Redesigning an antibody Fv against a YlzJ-like protein

The target is a YlzJ-like protein from Lysinibacillus: MGRNLEQININFCEQNGDVIITYDINDSLAALIPNVGDVVNIDGNYRAVSERAFTYSPRTITVTIYLEEL

The starting Fv, with VH and VL each numbered sequentially: VH: DVKLQESGGGSVKLGGSLKLSCVVSGFDANDNLMSWVRQTPEKRLELVAVIAPFSFKKYYPDNVKGRFTISRDNAENTLYLQMSSLKSEDTALYYCARLNYDDASFDYWGQGTSVTVSS VL: DIQLTQSPASLAVSLGQRATISCRASQSLTDDDYNLLHWYQHKPGQPPKLLIKYASELESGVPARFSGSGSGTDFTLNIHPVEEEDTATYYCQHILDLPFTFGGGTKLEIK

Here is the predicted structure of the unmutated complex.
Amino acid sequence: MGRNLEQININFCEQNGDVIITYDINDSLAALIPNVGDVVNIDGNYRAVSERAFTYSPRTITVTIYLEEL
Amino acid sequence: DVKLQESGGGSVKLGGSLKLSCVVSGFDANDNLMSWVRQTPEKRLELVAVIAPFSFKKYYPDNVKGRFTISRDNAENTLYLQMSSLKSEDTALYYCARLNYDDASFDYWGQGTSVTVSS
Amino acid sequence: DIQLTQSPASLAVSLGQRATISCRASQSLTDDDYNLLHWYQHKPGQPPKLLIKYASELESGVPARFSGSGSGTDFTLNIHPVEEEDTATYYCQHILDLPFTFGGGTKLEIK
Repeated sequence: MGRNLEQININFCEQNGDVIITYDINDSLAALIPNVGDVVNIDGNYRAVSERAFTYSPRTITVTIYLEEL
Repeated sequence: DVKLQESGGGSVKLGGSLKLSCVVSGFDANDNLMSWVRQTPEKRLELVAVIAPFSFKKYYPDNVKGRFTISRDNAENTLYLQMSSLKSEDTALYYCARLNYDDASFDYWGQGTSVTVSS
Repeated sequence: DIQLTQSPASLAVSLGQRATISCRASQSLTDDDYNLLHWYQHKPGQPPKLLIKYASELESGVPARFSGSGSGTDFTLNIHPVEEEDTATYYCQHILDLPFTFGGGTKLEIK
């Protein structure tokens, strides 16, 4: 309980669940989380967001972003 | 040392286009939230654009959405703002700034580049 | 968008006295125990500089004569004692949601 400054953990993953990169961002920046269908550029490689999964814990929301090849 | 150096400002006619640049040194702009913030002639500060690490998302307030595009060049560690369909209210001093992930503060700023939109 | 209204628009304060700057938000910026508001100092010819985070946390390197308080929709920046180098425009900024907006600014002059 106590402190309620929330962070959003964003995991960018391969289809098999392997994590490519992660970020912890202030929850006020939630508008920057990619949506399904968005095209993202990771190190010059364009990928599409195929799925998002949300995991809720007491002080953290984890968003897992699954990426597919374009 | 951290330095952000804007350039590309100038005078442009209503409806015109202009591309601003910001050379970043002292950190990797690609792995950070980067933004453009402008100061109007009335001395108001306004967020103009945000780009997420690795360009995985871009954000624009409604008043510039569809007219402005933020981008970056990883090889040159340079941030850009492409402005089009310019209006008189876009006259401002444009700063590039880093937006801190952790606390959502603007913790590093350049000195700004001036844009004047005239009829 | 959240509106932040600062008052006064300008003030002149004698050296060594107290300057009090107000920021009022169009909706509450309090999320549980956290006040989602930052303060910046903007001196002419320099970029803005972060002073205070979360309404009351002094940024590293900021003199203790700066302090912030408030909650909900009403926030205050205090400078005491005011020194000559404090001549600047002060801005509040909310961090509730994008787009982050700024107050209209309060210009402080030393008389």

Every structure and binding outcome here is a computed prediction, with no experiment behind it.

The first variant, VH Lys57Arg in CDR-H2, kept the predicted binding strength of the starting design. Lysine already rested against target Leu32 and formed a salt bridge with Asp38. Arginine did the same, while also reaching target Pro34 and hydrogen bonding to the Ala31 backbone. Contacts faded elsewhere, including VH Phe56 with target Tyr23, perhaps offsetting the gain. The start remained the working design.

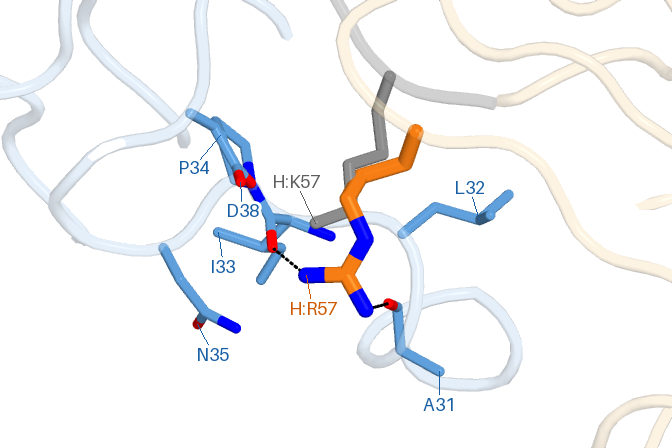
VH Lys57Arg near target Ala31, Leu32, Pro34 and Asp38, with the old side chain in gray, the new one in orange and target residues in blue. Each close-up shows one of several predicted models, with close polar atoms joined by dashes; the text goes by what most predictions agree on, which may be fewer bonds.

With VL Phe100Ile in CDR-L3, predicted binding was impaired. The phenylalanine had lain against Ser28 and Leu29 in a target loop, whereas isoleucine only grazed Leu29. Both are hydrophobic, but the smaller, branched side chain probably lacked the ring's reach. Phenylalanine stayed.

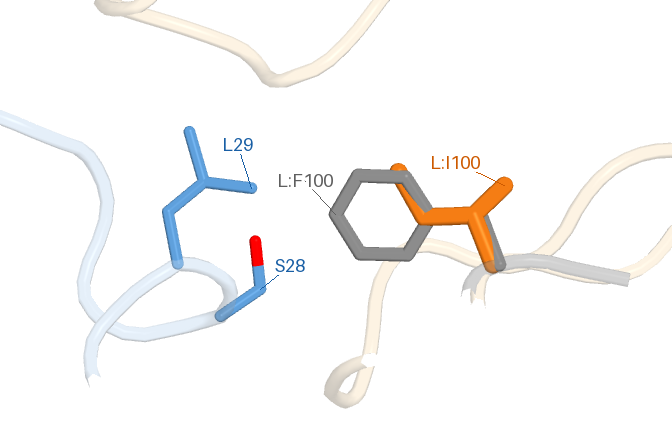
VL Phe100Ile beside target Ser28 and Leu29.

For modelled binding, VL Asp32Thr in CDR-L1 was neutral. Neither side chain made a lasting contact with the target, so removing the charge apparently mattered little. The mutation was not kept.

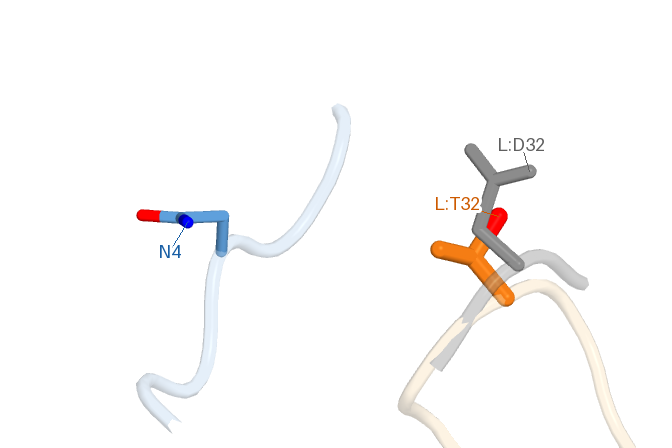
VL Asp32Thr with target Asn4.

The VH Tyr101Leu variant, in CDR-H3, was predicted to hold about the same strength as the working design. Like tyrosine, leucine sat against target Tyr23 and Ile25 and made a backbone-to-backbone hydrogen bond with Asn26. That bond needs no particular side chain, and a nonaromatic hydrophobe seemed adequate for the packing. Tyrosine was retained.

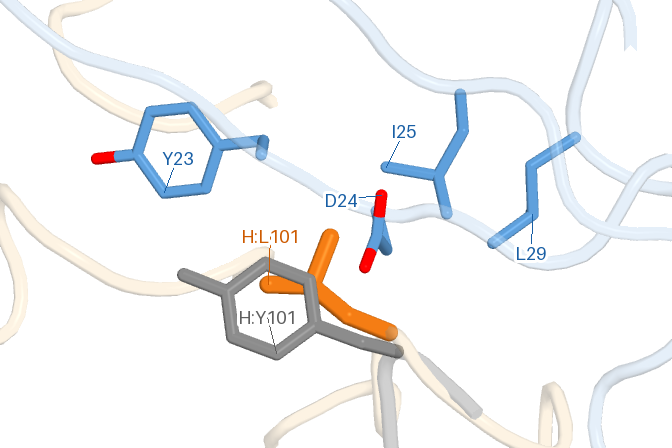
VH Tyr101Leu beside target Tyr23, Asp24 and Ile25.

VH Leu33Val, in CDR-H1, improved predicted binding. Leucine had only brushed target Leu29 and Leu32, while the shorter valine settled against the helical Leu32. The neighborhood shifted too: VH Ala52 met Leu32, VH Asn30 hydrogen bonded to the target Asn41 backbone, and VH Phe54 replaced VH Phe56 on target Phe12. VH Asp31 and Phe56 lost touch with target Tyr23. The smaller residue may have let the loops seat better, and this became the working design.

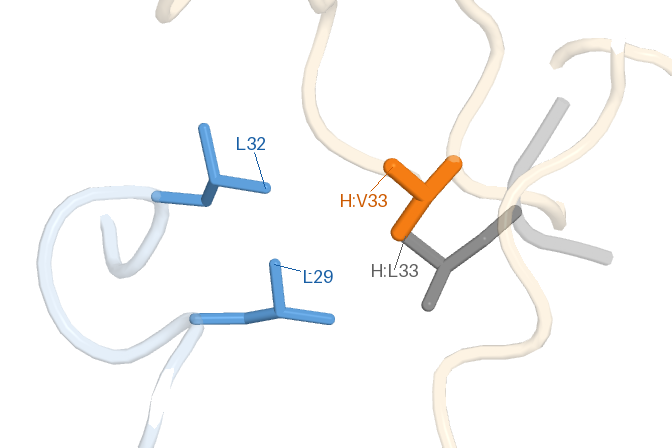
VH Leu33Val near target Leu29 and Leu32.

The pair VH Val33Ile/Ala52Trp was severely detrimental in the model. Both original residues had touched target Leu32, but the variant could not be placed reliably, leaving no new contacts to read. Enlarging both plausibly crowded that spot, although the blame cannot be divided. Neither was kept.

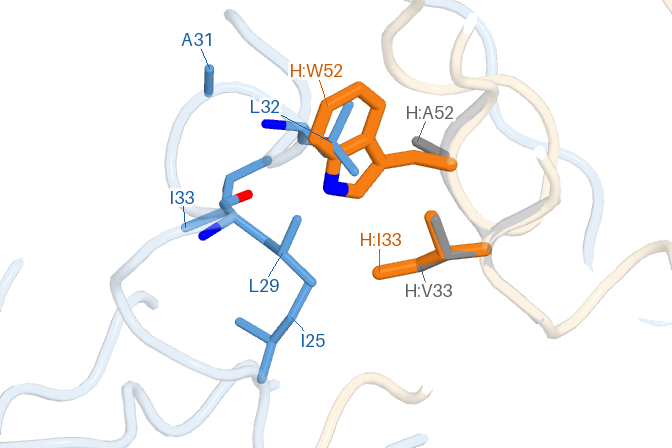
VH Val33Ile/Ala52Trp laid onto the earlier design's pose, near target Leu29, Ala31 and Leu32.

The VL Tyr54Phe variant, in CDR-L2, lost predicted strength against the working design. Tyrosine had leaned on target Glu6, whereas phenylalanine met Leu5, and VL Asp32 ended up near the similarly charged Glu6. The hydroxyl likely made tyrosine the better neighbor for an acidic side chain, and it was retained.

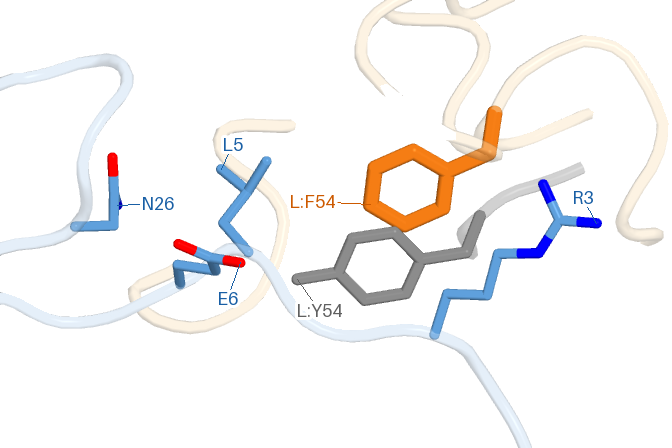
VL Tyr54Phe near target Leu5 and Glu6.

With VH Ser55Asp/Lys57Leu, computed binding was badly impaired. Position 55 moved from target Val40 to Asn41, while leucine preserved the lysine's contact with Leu32. VH Phe54 lost target Phe12 and Tyr23, and VH Asn30 lost its bond to Asn41, though VH Phe56 picked up Phe12 and Val40. Adding an acid and removing a base may have suited the area around target Asp38 poorly, but neither mutation was tested alone. Both were dropped.

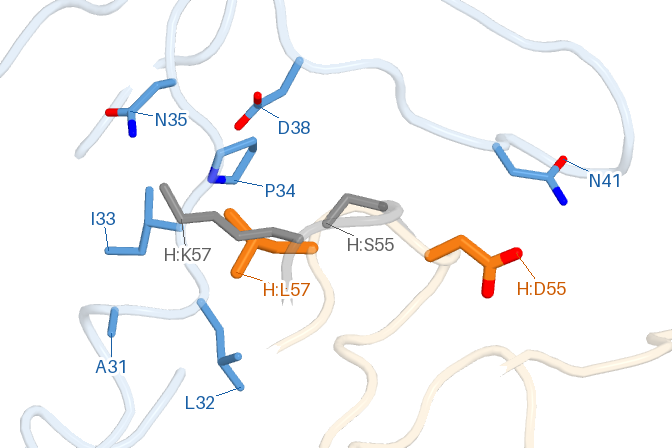
VH Ser55Asp/Lys57Leu with target Leu32, Asp38 and Asn41.

VL Leu96Pro, in CDR-L3, was predicted to be strongly detrimental. Leucine and proline each just skimmed target Ser28, so local contacts do not explain the drop. Proline may have distorted the loop and shifted the pose, since VH Asn30, Phe54 and Ser55 all lost contacts as VH Phe56 gained others. Leucine stayed.

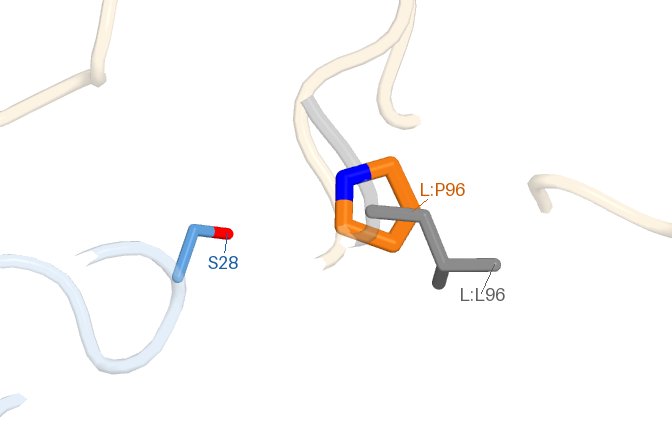
VL Leu96Pro beside target Ser28.

The VH Phe54Trp/Ser55Asn variant roughly matched the working design in predicted strength. Phenylalanine had touched target Phe12, Ile21 and Tyr23, with a backbone hydrogen bond to Asn41. Tryptophan instead hydrogen bonded to Tyr23 and lay against Tyr23, Ile42 and Asp43. Asparagine gave up the serine's Val40 contact, only grazing Val39, and VH Asn30 lost its Asn41 bond. It looked like an even trade, and was not adopted.

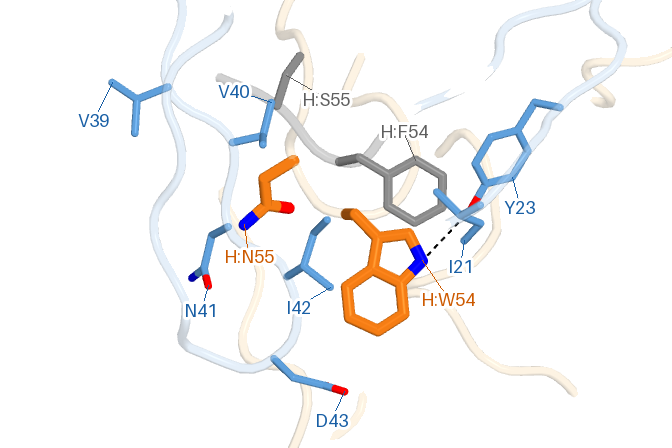
VH Phe54Trp/Ser55Asn among target Ile21, Tyr23, Val39, Val40, Ile42 and Asp43.

After VL Tyr34Asp in CDR-L1, predicted binding was essentially unchanged. Tyrosine had made glancing contact with target Glu6, and aspartate formed a salt bridge with Arg3. A charge pair near the chain end may gain little over contact with water. The working design kept tyrosine.

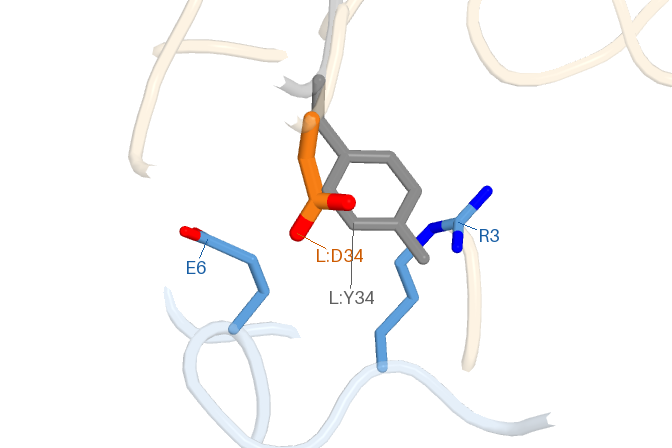
VL Tyr34Asp with target Arg3 and Glu6.

VH Ala52Tyr/Ser55Glu proved highly detrimental to modelled binding. Alanine and serine had fitted against target Leu32 and Val40, respectively, and their replacements yielded no trustworthy complex. This echoed the earlier pairs with a bulky ring at 52 or an acid at 55, so either could have been responsible. Both were discarded.

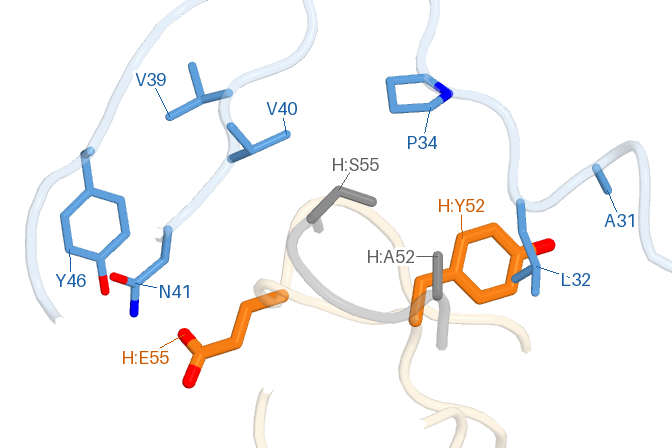
VH Ala52Tyr/Ser55Glu near target Leu32, Pro34 and Val40.

VH Lys57Arg, now tried alongside VH Val33, gained predicted strength over the working design. In this background lysine touched target Leu32 but no longer paired with Asp38. Arginine kept the Leu32 contact, restored the salt bridge and hydrogen bonded to the Ile33 backbone, while VH Phe54 reached target Ile42. On the first attempt lysine already had that bridge, which may explain why the same mutation helped only now. It was carried forward.

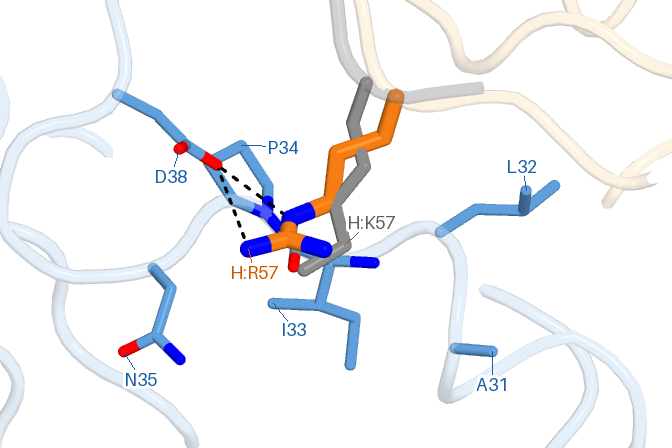
VH Lys57Arg with target Leu32, Ile33 and Asp38.

With VH Asn30Ser in CDR-H1, predicted binding was impaired. Asparagine had nestled against target Asn41, hydrogen bonding to both its backbone and side chain. Serine, probably too short to span the gap, made no consistent contact, and VH Phe54 also lost target Phe12. Asparagine stayed.

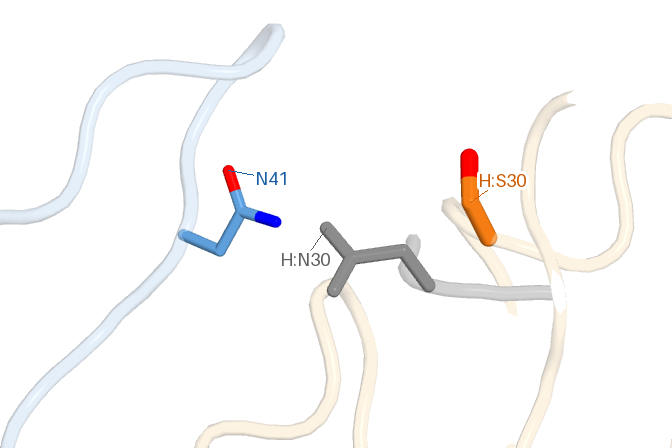
VH Asn30Ser beside target Asn41.

For predicted binding, VH Pro53Ile/Asp102Tyr was beneficial. Isoleucine took over the proline's contact with target Tyr23. In CDR-H3, tyrosine preserved the backbone hydrogen bonding to target Gln7 and Asn26 and added packing against Gln7 and Asp24. Replacing an acid with a ring beside Asp24 could have helped, but the mutations were not separated. The pair was kept, despite the loss of the VH Asn30 bond to the Asn41 side chain and of the VH Val50 contact with target Leu32.

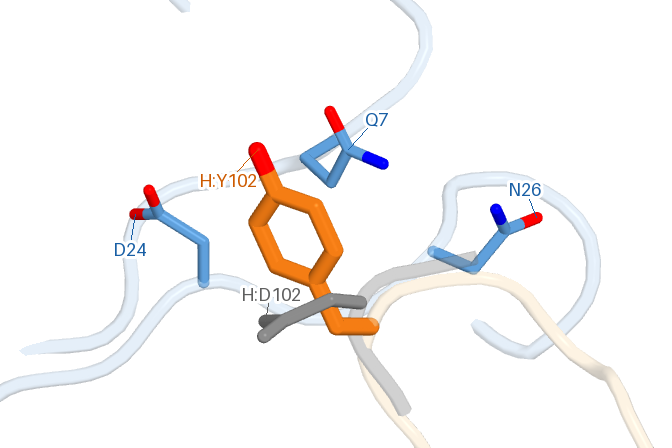
VH Asp102Tyr with target Gln7, Asp24 and Asn26.

That variant, carrying VH Leu33Val/Pro53Ile/Lys57Arg/Asp102Tyr and an unchanged VL, was the best overall, with a confidently modelled interface and far better predicted binding than the start: VH: DVKLQESGGGSVKLGGSLKLSCVVSGFDANDNVMSWVRQTPEKRLELVAVIAIFSFRKYYPDNVKGRFTISRDNAENTLYLQMSSLKSEDTALYYCARLNYYDASFDYWGQGTSVTVSS VL: DIQLTQSPASLAVSLGQRATISCRASQSLTDDDYNLLHWYQHKPGQPPKLLIKYASELESGVPARFSGSGSGTDFTLNIHPVEEEDTATYYCQHILDLPFTFGGGTKLEIK

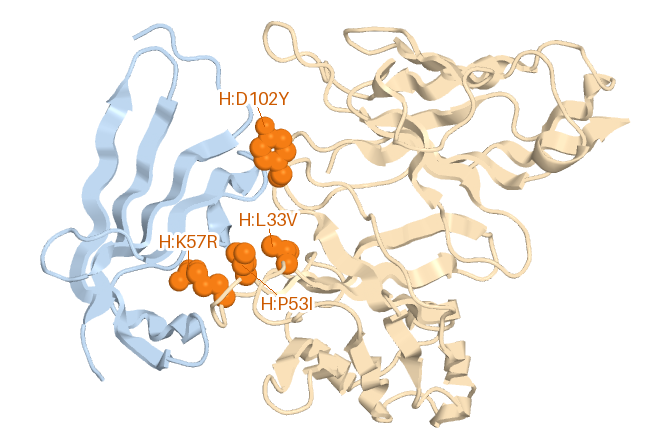
The final complex, with the target in pale blue, the Fv in pale orange and side chains that differ from the start as orange spheres.

Against this target, the predictions favor hydrophobic packing supported by a few well-placed polar groups. VH Ile53, Phe54 and Tyr101 cover the patch around target Tyr23, with an aromatic at 54 and either tyrosine or leucine at 101, while VH Phe56 lies on target Val39 and Tyr46. Backbone hydrogen bonds hold CDR-H3 to target Asn26, and tyrosine at VH 102 was favored in combination with Ile53. Near target Leu32, the models prefer a compact VH Val33 and Ala52, with VH Arg57 reaching Asp38. They also favor VH Asn30 for target Asn41, the VL Phe100 ring for Ser28 and Leu29, and the VL Tyr54 hydroxyl for Glu6. Charge changes at VL 32 and 34 offered no predicted gain. The changes to avoid are proline at VL 96 and, on the evidence of paired mutations only, bulky rings at VH 52 and acids at VH 55.